Biochemist: The target is an HTH merR-type domain-containing protein from Azospirillum, possibly just one domain of it: MDPTQTFTAGQVEDLTGLSSETLRVWRRRGFIPPNPGGGWARYTFSSVVLIGVLQDLTANHRLDVSEAHDKFVRGAGGIYIREAADAALNGQPDMWVAVLTGDVDEHDGRAWTVTTTDNPATIFTGMQSPRSVVAVNVGDVARKVLARIERVEGSDDDDAE

The starting minibinder is: RIFYIFSPEANDFFDELYIYFQNGGDMETAPNWEELLDYLKTLSETELEDFLDIVERMIKQIKKQ

Backbone model:
């Protein structure tokens, strides 16, 4: 797969299963990172993976999309997701991204932390009093997207020569 | 491996920094962001290290684009 390749909204639906209608709504509400430049919307591989992560969180963890965006896409979460997508492109081990709740030091109120790891057994080691976790194997999401790209582009192996 | 404590204020600055770097800015020539500097002064040493680690990773991600 060409790492500089971009995808249309229709291709994103084929790759992730998220309907183009839902993707359009999520873009309008500001949950999808903006695409630089003009013309039709174009998505990089890491953006497709990020959309796949949002879909998994909303479909399988039943998170509201604004909550999933706030916890997993804003700030560190989005950076970690894109790093995990890059790692998958380079054949590196699966990276996980996790949001934990719990007590942090002696501060008031509930705190959230975002972490990334290639060893999910270590997810809880950085929080003093962890209570709950939502975690996604972003490497797996990325590998499944890659597999779909390769099937759709089934002529990449021999070209018409 | 690095735990980052969620902060709406930190995330607002990360959003602004991402746009800044995406538009060709860099840390050596960044404008004097008085609000950002004031915020950074409120962080513990550990929190500041985490914040700067995320900024460094952000810059690396943008440079790959």
């Amino acid at each position: 797969m060409d790492p500089t390749q971009t995808f249309t909204a229709g291709q994103v639906e084929d790759l992730t299963g998220l309907s183009s209608e839902t993707l359009r709504v999520w873009r309008r509400r500001g949950f999808i990172p903006p695409n630089p430049g003009g013309g039709w919307a174009r998505y990089t591989f890491s953006s497709v993976v990020l959309i796949g992560v949002l879909q998994d969180l909303t479909a399988n963890h039943r998170l509201d999309v604004s909550e999933a965006h706030d916890k997993f896409v804003r700030g560190a979460g989005g950076i970690y997701i894109r790093e995990a997508a890059d790692a998958a492109l380079n054949g590196q081990p699966d990276m996980w991204v996790a949001v934990l709740t719990g007590d942090v030091d002696e501060h008031d109120g509930r705190a959230w932390t975002v972490t990334t790891t290639d060893n999910p057994a270590t997810i809880f080691t950085g929080m003093q009093s962890p209570r709950s976790v939502v975690a996604v194997n972003v490497g797996d999401v990325a590998r499944k997207v890659l597999a779909r790209i390769e099937r759709v582009e089934g002529s990449d192996d021999d070209d018409a020569e | 491996r690095i735990f980052y404590i969620f902060s709406p204020e930190a995330n607002d600055f990360f959003d602004e920094l991402y746009i800044y770097f995406q538009n060709g800015g860099d840390m050596e020539t960044a404008p004097n962001w008085e609000e950002l500097l004031d915020y950074l002064k409120t962080l513990s040493e550990t929190e500041l290290e985490d914040f700067l680690d995320i900024v460094e990773r952000m810059i690396k991600q943008i440079k790959k684009q």

Structural biologist: Every structure and effect here comes from computer prediction, with nothing measured at the bench.

Biochemist: The first round changes binder Arg1 to Phe and Phe14 to Pro. What happens?

Structural biologist: Arg1 grazes target Thr116 and Thr117, and Phe14 rests on target Gly75. The pair is predicted to impair binding severely, leaving no reliable pose. Proline may disrupt the binder's first helix, but the changes aren't separated.

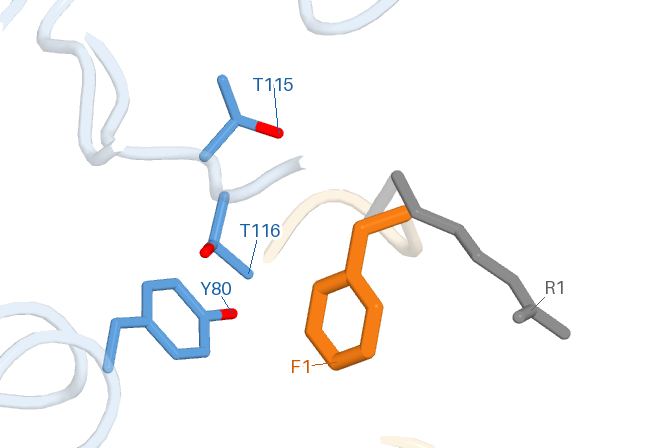
Arg1 to Phe near target Thr115 and Thr116, with the old side chain gray, the new one orange and target residues blue. The close-ups each come from a single predicted structure, whose polar contacts are dashed; a bond that most other predictions lack is treated as absent in the text.

Biochemist: What about Arg57 to Thr with Met58 to Lys?

Structural biologist: In the binder's third helix, Arg57 lies against target Tyr80 and forms a salt bridge with Glu83, while Met58 touches target Ile79. This is a much poorer predicted binder, with no dependable placement. Losing an ion pair and putting charge beside Ile79 could both contribute.

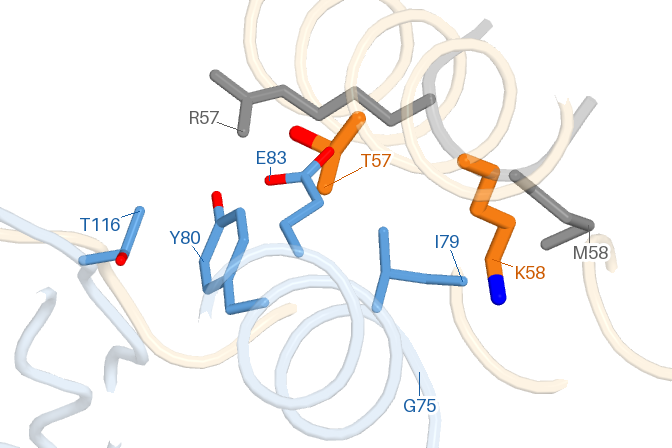
Arg57 to Thr and Met58 to Lys, overlaid on the earlier pose, with target Ile79, Tyr80 and Glu83.

Biochemist: And Asn11 to Tyr?

Structural biologist: Asn11, in the first helix, sits against target Arg74. The change is predicted to impair binding. The pose is uncertain; perhaps the ring is too bulky here.

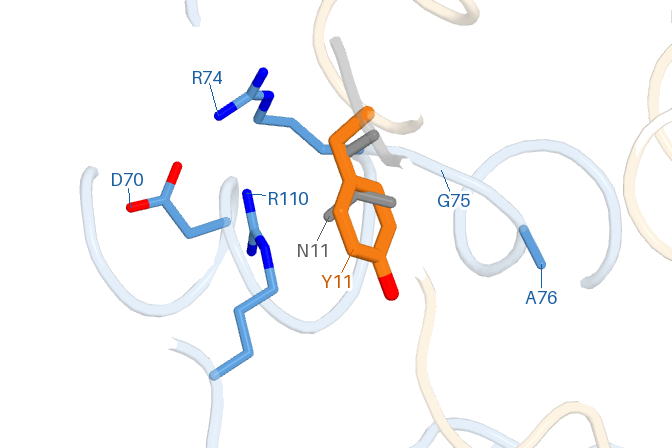
Asn11 to Tyr, with target Arg74, Gly75 and Arg110.

Biochemist: How does Phe3 to Gln with Asn11 to Trp fare?

Structural biologist: Phe3, in the binder's opening loop, covers target Thr115 and Gly126, and Asn11 meets Arg74. The result is a poorer predicted binder without a trustworthy pose. Either lost nonpolar contact at position 3 or bulk at 11 might be responsible.

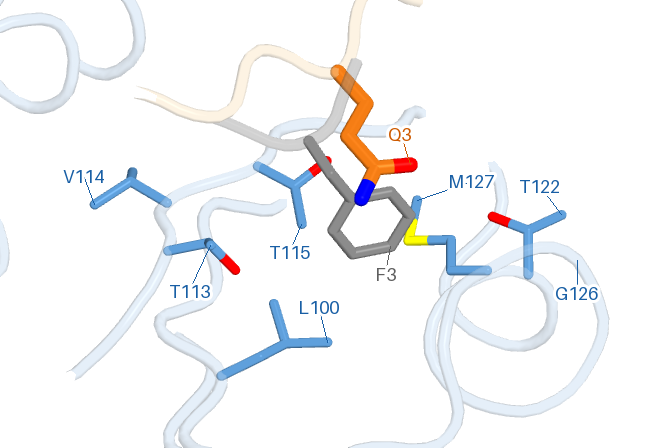
Phe3 to Gln, with target Thr115, Gly126 and Met127.

Biochemist: Suppose Phe3 goes to Tyr and Gln61 to Arg?

Structural biologist: Phe3 has those same contacts, while Gln61, in the third helix, touches target Arg82 and hydrogen-bonds to Asp86. Together they are predicted to impair binding. With no convincing pose, I can't assign the blame.

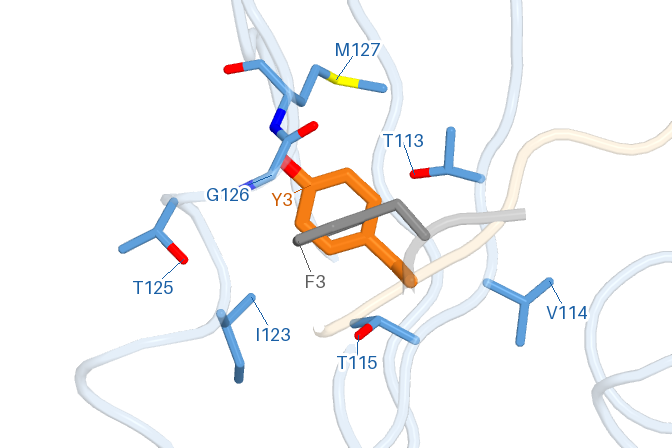
Phe3 to Tyr, overlaid on the earlier pose, with target Thr115, Ile123 and Gly126.

Biochemist: What does Asn11 to Asp do?

Structural biologist: Asn11 again starts against target Arg74. This variant is a better predicted binder and becomes the parent sequence. Asp11 touches target Arg74 and Gly75, hydrogen-bonds to the Ala76 backbone and forms a salt bridge with Arg110. Binder Phe6 and Pro8 also engage Arg110, though Asp15 loses its bridge to Arg74. A compact acid seems to suit this positive patch better than a ring does.

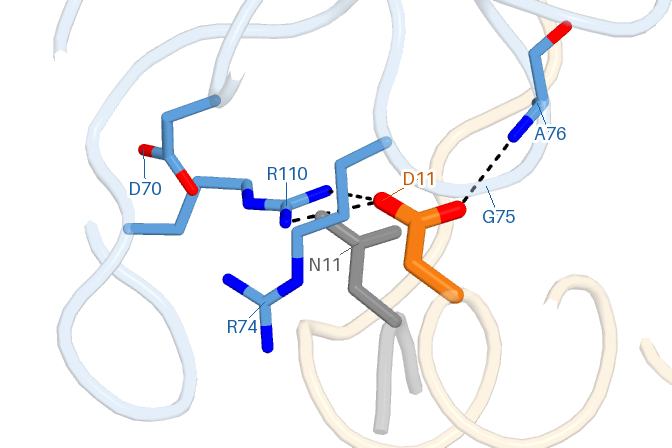
Asn11 to Asp, with target Arg74, Ala76 and Arg110.

Biochemist: Then Asp11 to Gln with Thr29 to Ser?

Structural biologist: Asp11 holds that network, while Thr29, in a loop, has no consistent target contact. The combination is predicted to impair binding. Gln11 touches target Trp112 instead, and Ser29 stays uninvolved. The lost salt bridge and hydrogen bond are the likely cause, although Ser29 can't be excluded.

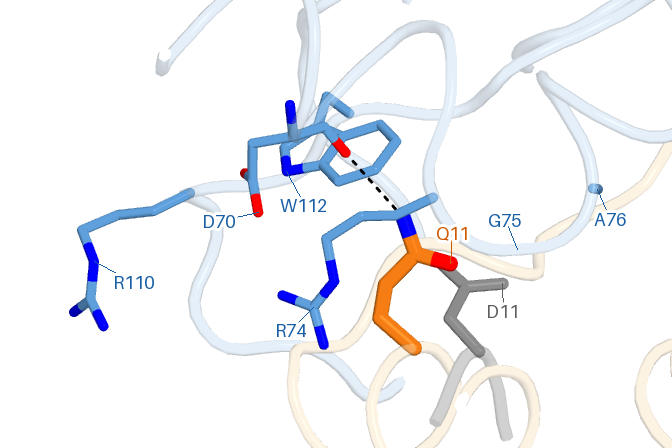
Asp11 to Gln, with target Arg74, Arg110 and Trp112.

Biochemist: How about Asp15 to Lys?

Structural biologist: Asp15, one helical turn past Asp11, hydrogen-bonds to the backbone of target Gly75. Lysine gives a far poorer predicted binder with no settled pose. It probably breaks that bond and is repelled by target Arg74.

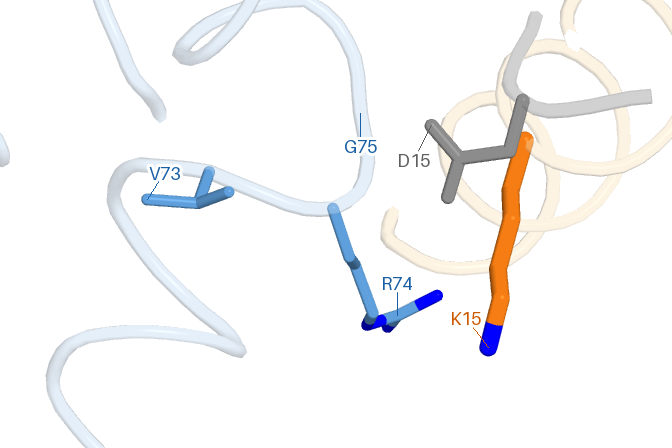
Asp15 to Lys, with target Val73, Arg74 and Gly75.

Biochemist: And Phe3 to Ile?

Structural biologist: In the parent sequence, Phe3 contacts target Leu100, Thr115 and Gln128. Isoleucine is predicted to impair binding. It only brushes Thr115, suggesting that being hydrophobic isn't enough without the ring's reach.

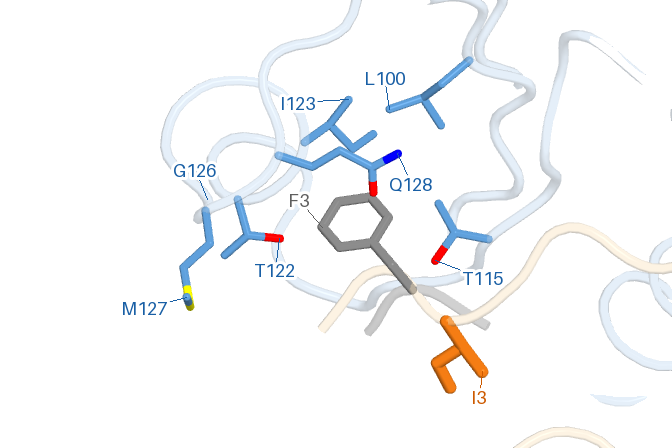
Phe3 to Ile, with target Leu100, Thr115 and Gln128.

Biochemist: What comes of Gln22 to Glu?

Structural biologist: Gln22, in the first helix, leans on target Pro36. The variant is a poorer predicted binder. Glu22 keeps that contact, while binder Ile2 and Phe3 lose ones with target Thr115 and Leu100, respectively. The local contacts don't explain the result.

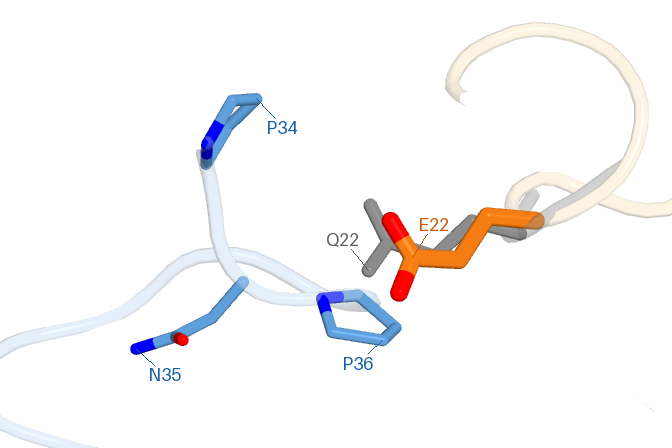
Gln22 to Glu, with target Pro34, Asn35 and Pro36.

Biochemist: What about Asp15 to Tyr with Tyr18 to Leu?

Structural biologist: Asp15 bonds to the target's Gly75 backbone, and Tyr18, a turn along, lies on target Ile79 and Arg82. These changes are predicted to impair binding. Tyr15 rests on Arg74, Leu18 finds no lasting partner, and the binder shifts, shedding contacts from its opening loop. Either lost anchor could matter.

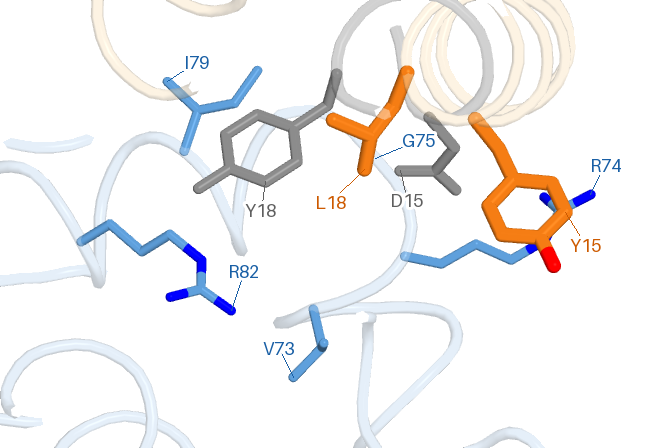
Asp15 to Tyr and Tyr18 to Leu, with target Arg74, Gly75, Ile79 and Arg82.

Biochemist: And Gln61 to Arg on its own?

Structural biologist: Gln61 now hydrogen-bonds to the backbone of target Ile79. Arginine makes a poorer predicted binder. It gains a hydrogen bond to target Ser46 and a salt bridge with Asp86, but lies against Arg82, where repulsion may outweigh those gains.

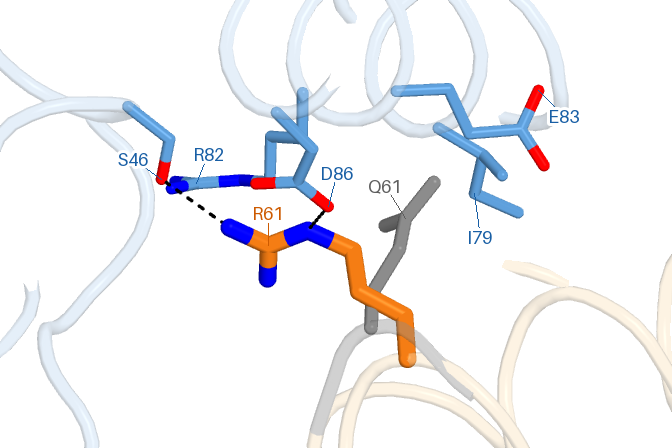
Gln61 to Arg, with target Ser46, Arg82 and Asp86.

Biochemist: How does Ile54 to Tyr turn out?

Structural biologist: Ile54, in the third helix, nestles against target Tyr80. The change is predicted to impair binding greatly, and no credible pose emerges. The larger ring probably doesn't fit between the helices.

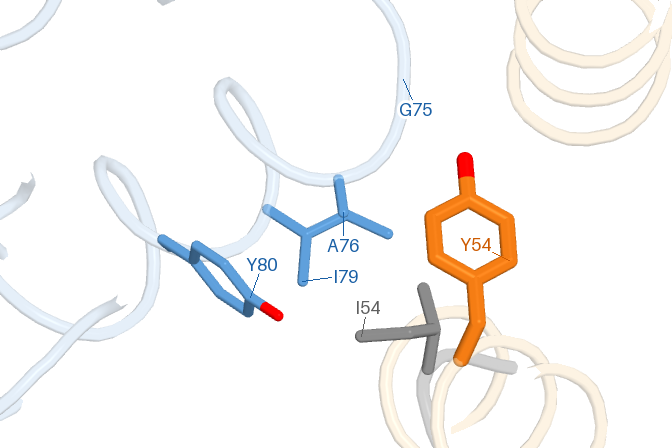
Ile54 to Tyr, with target Ala76, Ile79 and Tyr80.

Biochemist: What of Tyr4 to Glu with Ile5 to Glu?

Structural biologist: In the opening loop, Tyr4 hydrogen-bonds through its backbone to target Thr113, which Ile5 scarcely touches. The pair is predicted to improve binding, so both join the parent sequence. Glu4 keeps the backbone bond, while Glu5 settles against Thr113 and hydrogen-bonds to target Gln128. Polar side chains may suit this edge, but neither change can be credited alone.

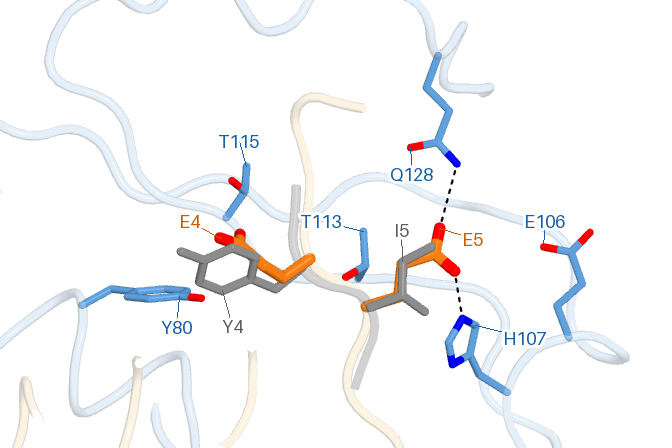
Tyr4 to Glu and Ile5 to Glu, with target Tyr80, Thr113 and Gln128.

Biochemist: And Ser7 to Gly?

Structural biologist: Ser7, just before the first helix, only skims target His107, Asp108 and Arg110. Glycine yields a much poorer predicted binder. It still skims the latter two, but binder Phe3 loses target Thr115 and Ile123, and Phe6 loses Ala76. Added flexibility may unsettle the loop carrying both rings.

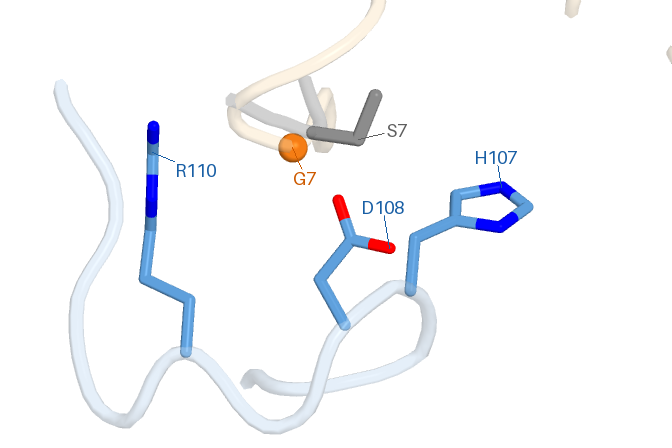
Ser7 to Gly, with target His107, Asp108 and Arg110.

Biochemist: What happens with Gln61 to Leu?

Structural biologist: Gln61 touches target Arg82 and bonds to the Ile79 backbone. Leucine gives a better predicted binder and is kept. It fits against target Arg82, Glu83 and Asp86, while binder Tyr18 gains a hydrogen bond to Arg82 and Glu5 loses its packing on Thr113. Leucine plausibly covers the carbon portions of those charged side chains without arginine's repulsion.

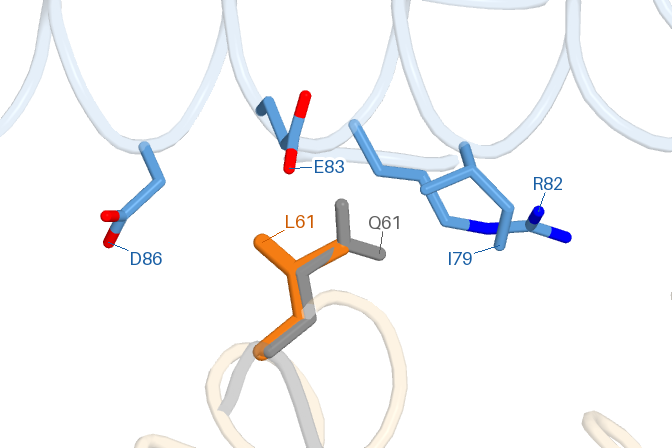
Gln61 to Leu, with target Arg82, Glu83 and Asp86.

Biochemist: Which design comes out best overall?

Structural biologist: The one carrying Glu4, Glu5, Asp11 and Leu61, a far better predicted binder than the start, with a confidently modelled interface: RIFEEFSPEADDFFDELYIYFQNGGDMETAPNWEELLDYLKTLSETELEDFLDIVERMIKLIKKQ

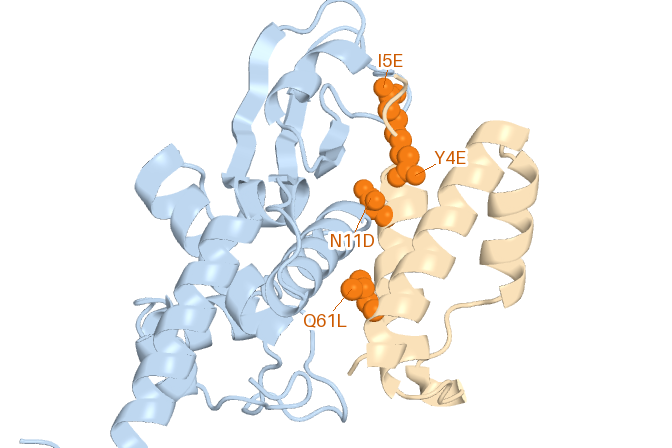
The final complex, with the target pale blue, the binder pale orange and the changed side chains as orange spheres.

Biochemist: So what does this target want from a binder?

Structural biologist: The predictions favor acids around the target's Arg74 and Arg110: binder Asp11 bridges to Arg110, Asp12 bridges to Arg74, and Asp15 bonds to the Gly75 backbone. In the opening loop they favor Phe3 over target Thr115, Ser7 retained, and glutamates at 4 and 5, with Glu4 ending up hydrogen-bonded to target Tyr80.

Along the target helix from Ala76 to Asp86, the favored design packs Phe6, Phe14, Tyr18, Ile54, Met58 and Leu61, while its Arg57 and Lys64 pair with target Glu83 and Asp86. Several of these are never changed alone, so their individual weight is uncertain.

The predictions argue against positive charge at binder positions 15 and 61, tyrosine at 11 or 54, isoleucine at 3, glycine at 7 and glutamate at 22.